# Tuning a nanobody against shikimate kinase

A leucine in a loop of shikimate kinase from Bacillales meets the framework and all three binding loops (CDRs) of our starting nanobody. The rest of the site mixes hydrophobic and charged side chains on helices and loops.

Target: MLHHNIVLIGMMGTGKSTVGSLLAAATGKTFVDLDQRIVREAGRSIPDIFAAEGEAYFRDLESAALRNTLQEQGIVLATGGGAVLREANRLAMRDGGLVVALQATADEILARVGEDPNRPLLAGGAKERITALLEERKELYAFAHLTVDTSGKSAEQVAAEILTHYRGS

Starting binder: QLQLVESGGGLVQAGGSMRLSCAASGTIADMIMGWHRQAPGKQRELVAKIDPYITQYDDSVKGRFTISRDNTKNTVYLQMNSLKVEDTAVYYCAAELFYYLDSAYWGQGTQVTVSS

Predicted starting complex, target first:
Amino acid sequence: MLHHNIVLIGMMGTGKSTVGSLLAAATGKTFVDLDQRIVREAGRSIPDIFAAEGEAYFRDLESAALRNTLQEQGIVLATGGGAVLREANRLAMRDGGLVVALQATADEILARVGEDPNRPLLAGGAKERITALLEERKELYAFAHLTVDTSGKSAEQVAAEILTHYRGS
Amino acid sequence: QLQLVESGGGLVQAGGSMRLSCAASGTIADMIMGWHRQAPGKQRELVAKIDPYITQYDDSVKGRFTISRDNTKNTVYLQMNSLKVEDTAVYYCAAELFYYLDSAYWGQGTQVTVSS
């Protein structure tokens, strides 16, 4: 079965945007970042949406944007880490494309996010927080068609692995 | 845009106590909230942070400072006990949404001066 869309899921810091851009270039598809689409349509940053309206409101915007975006064809869609929380979103993603989960260890995620000077509250002690979040969400990624461990791999290597599956399926 | 306003700073004798407050203009329940400080001639440093799962302190303030939050009032507190001259600094409130890679929000700071 050849999917017209590729959907990337996974925690923050797993390389979804970089891998997604590489996949889009290699397949001639359009790269779409769901969070950027939400921000553009809402006219506000995601933290401002959370602060003004709360998480449930953001999750409603996320679900609506996901459903609308997956009506398009020929895209590589990178989703936010929480897009998998709702079952309806998981079903929409499987119906809408090839779902690929990117996995990384807590240490690898920490190394990537802990180097950001714009994130001073994450710079220290974030490992426990990331570990807890990974444990909470580990089973939510099981609906993916393909899981790719990003450990020790470049974004180019990860994209190549996905393409091998995409073109051979 | 989320606004953070610190209050409660001032002059205090060494060994004394002081409570800082940080009022947020929006909901902070899903935020990592924290206090940083900047002493004269030094870099800004983390003092304490709190999120829904963990609380963490810099080693220099453990056992003396307590961070807490009241989500119904959208306010974060820093209770500072057994103050030392070395605690003299401008104290800044900060907020980040953990799940997304955006820049932190900062207050304008409140001065704490500990006299010997």
């Amino acid at each position: 079965m050849l999917h017209h869309n590729i959907v990337l899921i996974g925690m923050m810091g797993t390389g979804k945007s970089t891998v997604g851009s590489l996949l889009a270039a290699a397949t001639g598809k359009t790269f779409v970042d769901l969070d950027q689409r939400i921000v553009r349509e809402a006219g506000r940053s995601i933290p401002d949406i959370f602060a003004a309206e709360g998480e449930a409101y953001f999750r409603d915007l996320e679900s609506a944007a996901l459903r609308n975006t997956l009506q398009e064809q020929g895209i590589v869609l990178a989703t936010g880490g929480g897009a998998v929380l709702r079952e309806a979103n998981r079903l929409a993603m499987r119906d809408g494309g090839l779902v690929v989960a990117l996995q990384a260890t807590a240490d690898e995620i920490l190394a990537r996010v802990g180097e950001d000077p714009n994130r001073p509250l994450l710079a220290g002690g974030a490992k426990e927080r990331i570990t807890a979040l990974l444990e909470e969400r580990k089973e939510l990624y099981a609906f993916a068609h393909l899981t790719v461990d990003t450990s020790g791999k470049s974004a180019e290597q990860v994209a190549a692995e996905i393409l091998t599956h995409y073109r051979g399926s | 845009q989320l606004q953070l306003v610190e209050s409660g700073g001032g002059l205090v004798q060494a060994g004394g106590s002081m409570r800082l407050s940080c009022a947020a203009s929006g909901t902070i329940a899903d935020m990592i909230m924290g206090w940083h400080r900047q002493a004269p001639g030094k870099q800004r440093e983390l003092v304490a942070k709190i999120d829904p799962y963990i609380t963490q302190y810099d080693d220099s303030v453990k056992g003396r400072f307590t961070i807490s939050r009241d989500n119904t009032k959208n306010t974060v507190y820093l209770q500072m006990n057994s103050l030392k001259v070395e605690d003299t600094a401008v104290y800044y409130c900060a907020a980040e949404l953990f799940y997304y890679l955006d820049s932190a929000y900062w207050g304008q700071g409140t001065q704490v001066t500990v006299s010997s």

That leucine is target L121. Numbering is sequential along each chain and follows no antibody scheme. Every structure and effect here is computed by a prediction model rather than measured. Each design mutates the running best, initially the starting binder, and only improvements carry forward.

## 1. L101Y

The binder bearing L101Y is predicted to engage the target about as tightly as the running best does. In CDR3, L101 rests on target R119 and hydrogen-bonds to it through the backbone. Tyrosine only grazes target D116 and R119, suggesting that the original contacts matter little. L101 stays.

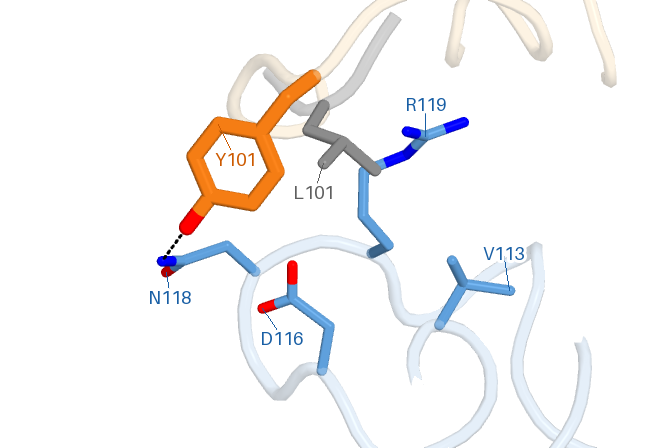
L101Y near target D116, N118 and R119, with the old side chain gray, the new one orange and target residues blue. These views use one predicted model apiece and draw its polar contacts as dashes; the discussion ignores those that don't recur across predictions.

## 2. L97I

Against the target, the L97I form performs far worse than the running best in the prediction. CDR3's L97 lies against target I46, P47 and F50, a hydrophobic patch on a helix. With isoleucine, the binder cannot be placed reliably. Both residues are hydrophobic and equal in size, so branching nearer the backbone may spoil the fit.

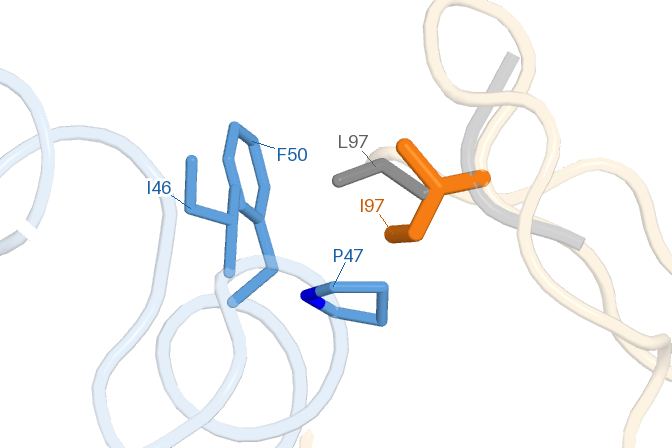
L97I beside target I46, P47 and F50.

## 3. Y100I

With Y100I, the model suggests, the binder may well bind less avidly. Y100 in CDR3 contacts target D35, I46, F50 and F58. The mutant's position is uncertain, but isoleucine plausibly lacks the reach and flat face that suit those phenylalanines.

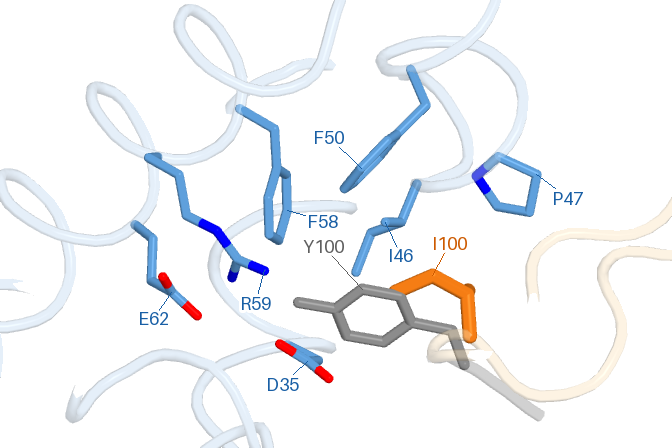
Y100I among target D35, I46, F50 and F58.

## 4. D30F

With D30F, the binder is predicted to hold the target less firmly. D30 in CDR1 touches target F50 and sits near the negative charge of target E55. Removing that repulsion looks attractive, yet phenylalanine yields no dependable binding geometry. The contacts do not explain the loss.

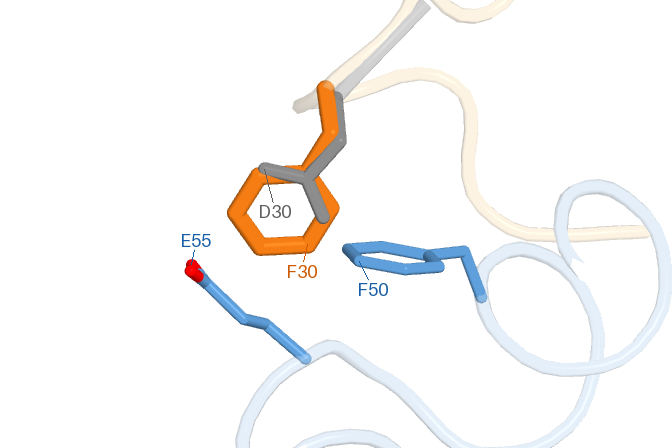
D30F near target F50 and E55.

## 5. Y99V

In this binder, Y99V leaves predicted binding about the same. CDR3's Y99 leans on target L133 and R137, whereas valine merely brushes target M12 and L133. The ring apparently adds little, but without a gain, Y99 stays.

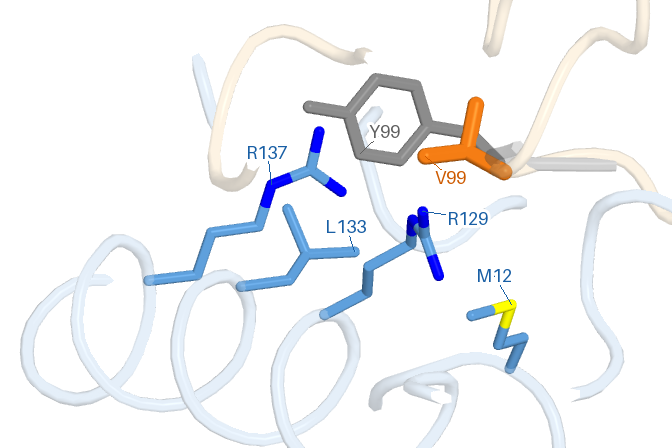
Y99V with target M12, L133 and R137.

## 6. Y100W

After Y100W, the binder is expected to bind more loosely. Tyrosine's seat against target D35, I46, F50 and F58 gives way to an uncertain arrangement. Since isoleucine also falls short, this CDR3 position may need tyrosine's particular shape or its hydroxyl.

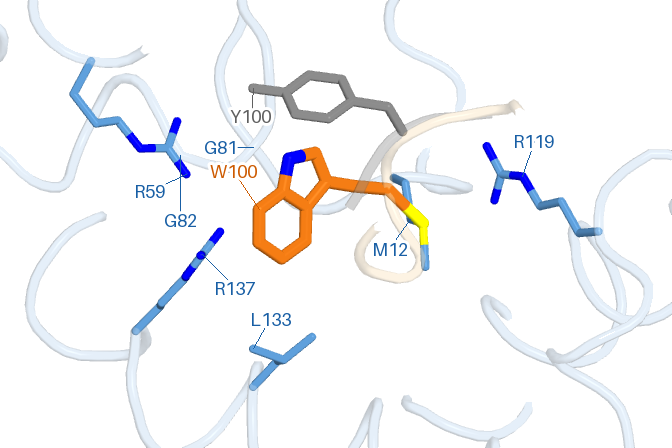
Y100W with target M12, R59, R119 and R137.

## 7. Y105N

The binder bearing Y105N is predicted to engage the target less tightly than the running best does. At the end of CDR3, Y105 covers target P47 and hydrogen-bonds to the backbone and side chain of target D48. The mutant has no trustworthy placement. Asparagine can form hydrogen bonds too, but is probably too short to do both jobs.

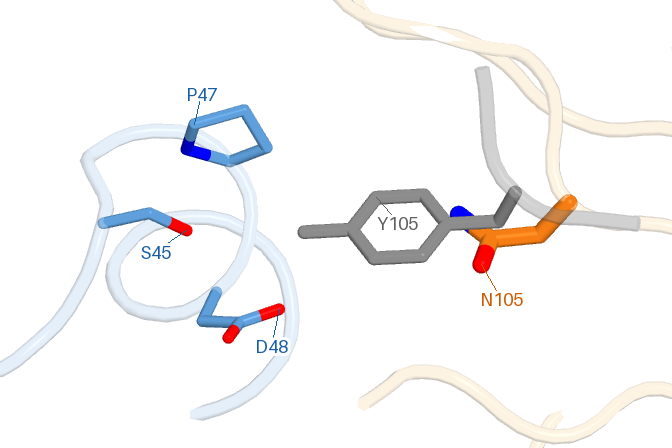
Y105N beside target S45, P47 and D48.

## 8. F98V/Y100E

The F98V/Y100E form is computed to perform far worse than the running best. CDR3's F98 nestles among target M12, L122, R129, I130 and L133, while binder Y100 meets the patch around target F50. No reliable complex emerges. Valine may leave a gap, and glutamate may repel target D35, but their effects cannot be separated.

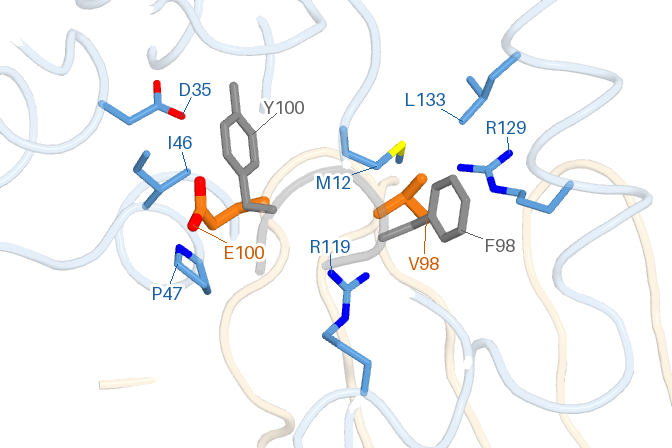
F98V/Y100E with target M12, D35, I46, R129 and L133.

## 9. Y99E

With Y99E, the prediction is that the binder may well bind far more avidly. Where tyrosine lay against target L133 and R137, glutamate touches target M12 and forms a salt bridge with R137. Valine made little difference at this CDR3 position, so the charge probably matters more than removing the ring.

Elsewhere, binder Q56 gains contact with target G124 and a hydrogen bond to the target G125 backbone, while binder A104 loses its backbone bond to target N118. This design becomes the running best.

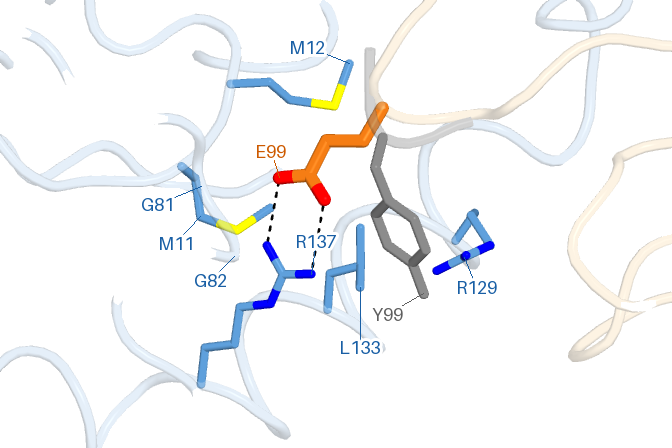
Y99E near target M12, L133 and R137.

## 10. F98I/S103R

With F98I/S103R, both in CDR3, the modelled binder holds the target less firmly. Isoleucine keeps target L122 and R129 but loses M12, I130 and L133. Binder residue 103 skims target N118 as serine, and N118 and R119 as arginine. Binder Q56 also loses its new contacts, though E96 gains a hydrogen bond to the target L122 backbone. Reduced packing is a plausible cause, but neither mutation is tested alone.

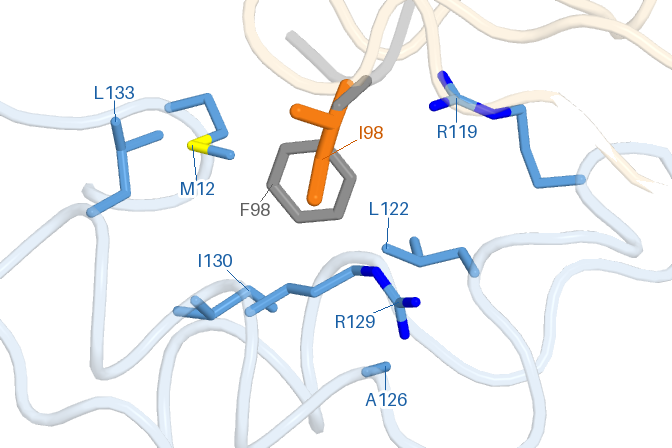
F98I among target M12, L122, R129, I130 and L133.

## 11. L101P/D102G

In this binder, L101P/D102G boosts predicted binding. Proline gives up leucine's steady contact with target R119, and glycine, like the aspartate before it, hardly reaches the target. The gains lie nearby: binder E96 forms a salt bridge with target R119, and the binder's L97 backbone hydrogen-bonds to the same arginine, although binder T27 loses packing against target A51.

Rigid proline and flexible glycine may together reshape CDR3. Both join Y99E in the running best.

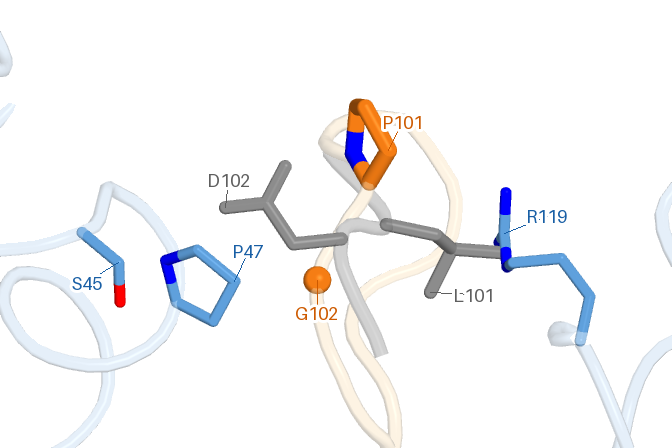
L101P/D102G near target S45, P47 and R119.

## 12. Y53G/A95F

After Y53G/A95F, the binder is expected to bind far more loosely. Glycine removes CDR2's Y53 contacts with target R129 and A132, and its hydrogen bond to target E136. In CDR3, A95 only grazed target L121, while phenylalanine presses on target A51.

The binder shifts, gaining some contacts but losing those of CDR1's T27 and D30 with target A51 and F50. The missing ring, the added bulk or both could be responsible.

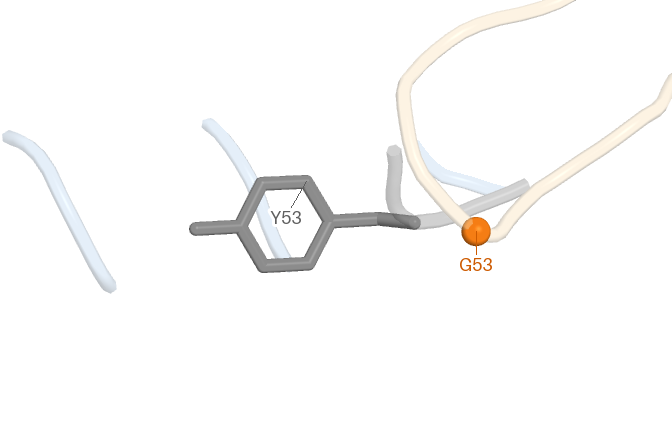
Y53G, with the old binder overlaid on the new pose and no target residue close enough to draw.

## 13. F98G

The binder bearing F98G is predicted to engage the target less tightly than the running best does. Glycine vacates the space among target M12, L122, R129, I130 and L133, leaving only faint contacts. Binder I32 picks up target L122 and R129, but the polar links from binder residues 96 to 98 to target R119 disappear. The ring seems both to fill a pocket and to steady CDR3.

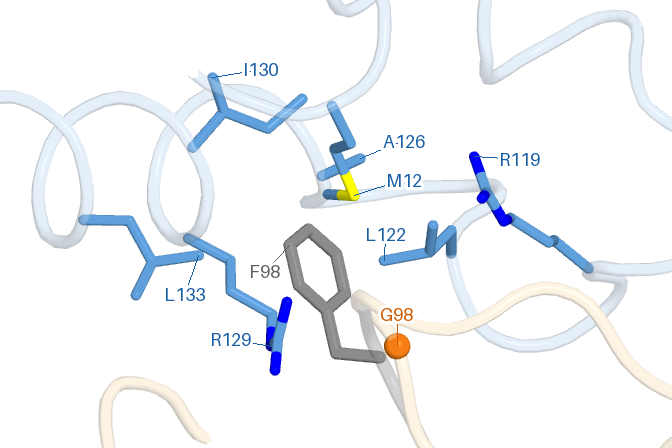
F98G with target M12, R119, L122, I130 and L133.

## 14. Q56N

Against the target, the Q56N form is computed to perform on a par with the running best. CDR2's Q56 touches target G124 and hydrogen-bonds to the G125 backbone, both of which the shorter asparagine scarcely reaches. These contacts may be dispensable, or offset by new ones from binder T27 and H36 to target A51 and P120. Q56 stays.

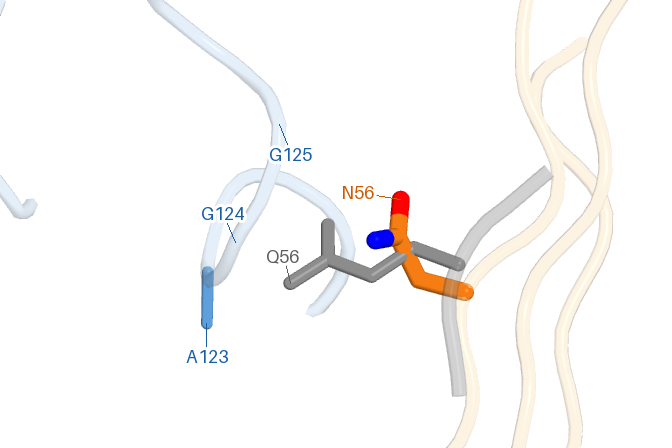
Q56N beside target A123, G124 and G125.

## 15. A95W

With A95W, the model indicates, the binder may well bind less avidly. Tryptophan replaces alanine's glancing contact with target L121 by packing against target P47 and A51. However, binder D30 loses target F50, and binder M31 loses target A51. Bulk at this CDR3 position may displace CDR1, which would also fit Y53G/A95F.

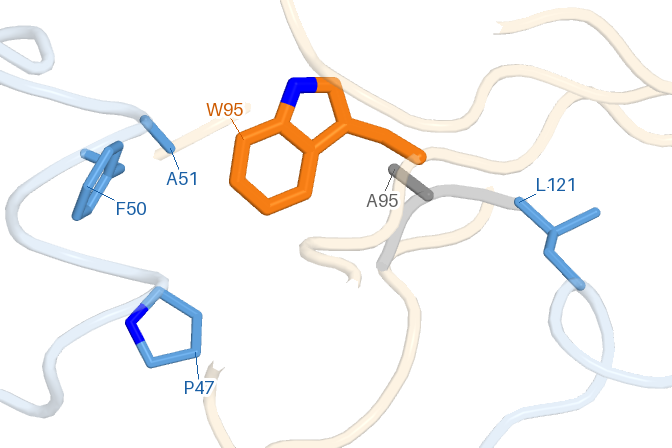
A95W with target P47, F50, A51 and L121.

## 16. M31F

With M31F, the binder is predicted to hold the target more firmly. CDR1's M31 touches only target A51, while phenylalanine spreads across target P47, F50 and A51. Its flat ring probably covers this hydrophobic surface better, with no contacts lost elsewhere. M31F is kept.

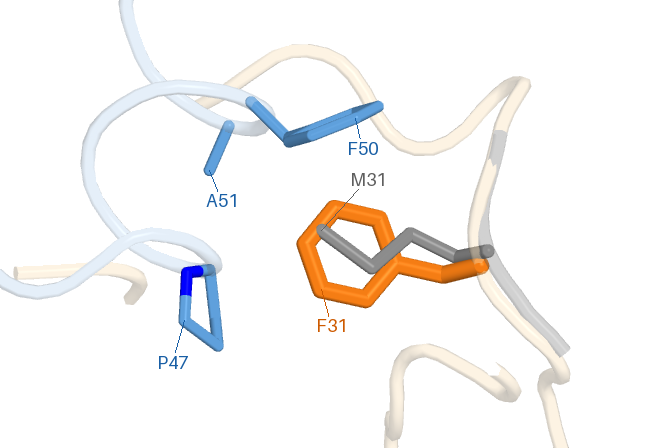
M31F beside target P47, F50 and A51.

## The best design and what the target wants

The overall best carries M31F/Y99E/L101P/D102G, and its predicted interface is confident and ranks far above the start.

Final binder: QLQLVESGGGLVQAGGSMRLSCAASGTIADFIMGWHRQAPGKQRELVAKIDPYITQYDDSVKGRFTISRDNTKNTVYLQMNSLKVEDTAVYYCAAELFEYPGSAYWGQGTQVTVSS

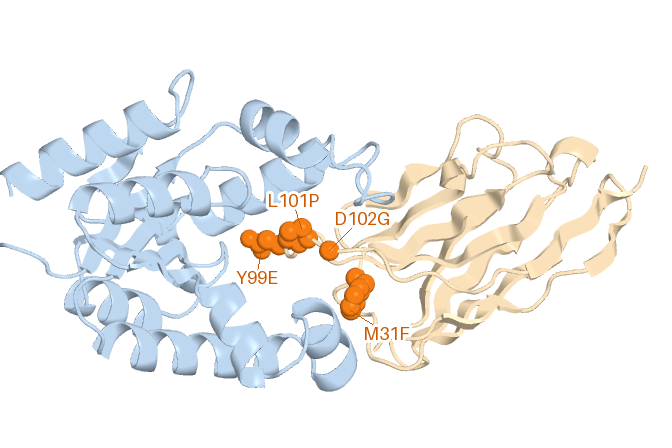
The final complex, with the target pale blue, the binder pale orange and side chains that differ from the start as orange spheres.

The predictions favor well-fitted hydrophobic side chains around target I46, P47 and F50: phenylalanine at binder position 31, leucine at 97 and tyrosines at 100 and 105. They also favor phenylalanine at 98, between target M12 and L133.

The target's arginines appear to suit acidic partners, most clearly binder E99 beside target R137. The binder's P101/G102 pair is favored too, perhaps because it brings E96 to target R119. Binder I32, H36, A94 and E96 surround target L121, though no design tests them.

Binder positions 56 and 101 tolerate some change. The predictions argue against shrinking F98 or Y105, placing a large ring at 30 or 95, and assuming that similar residues can stand in for L97 or Y100.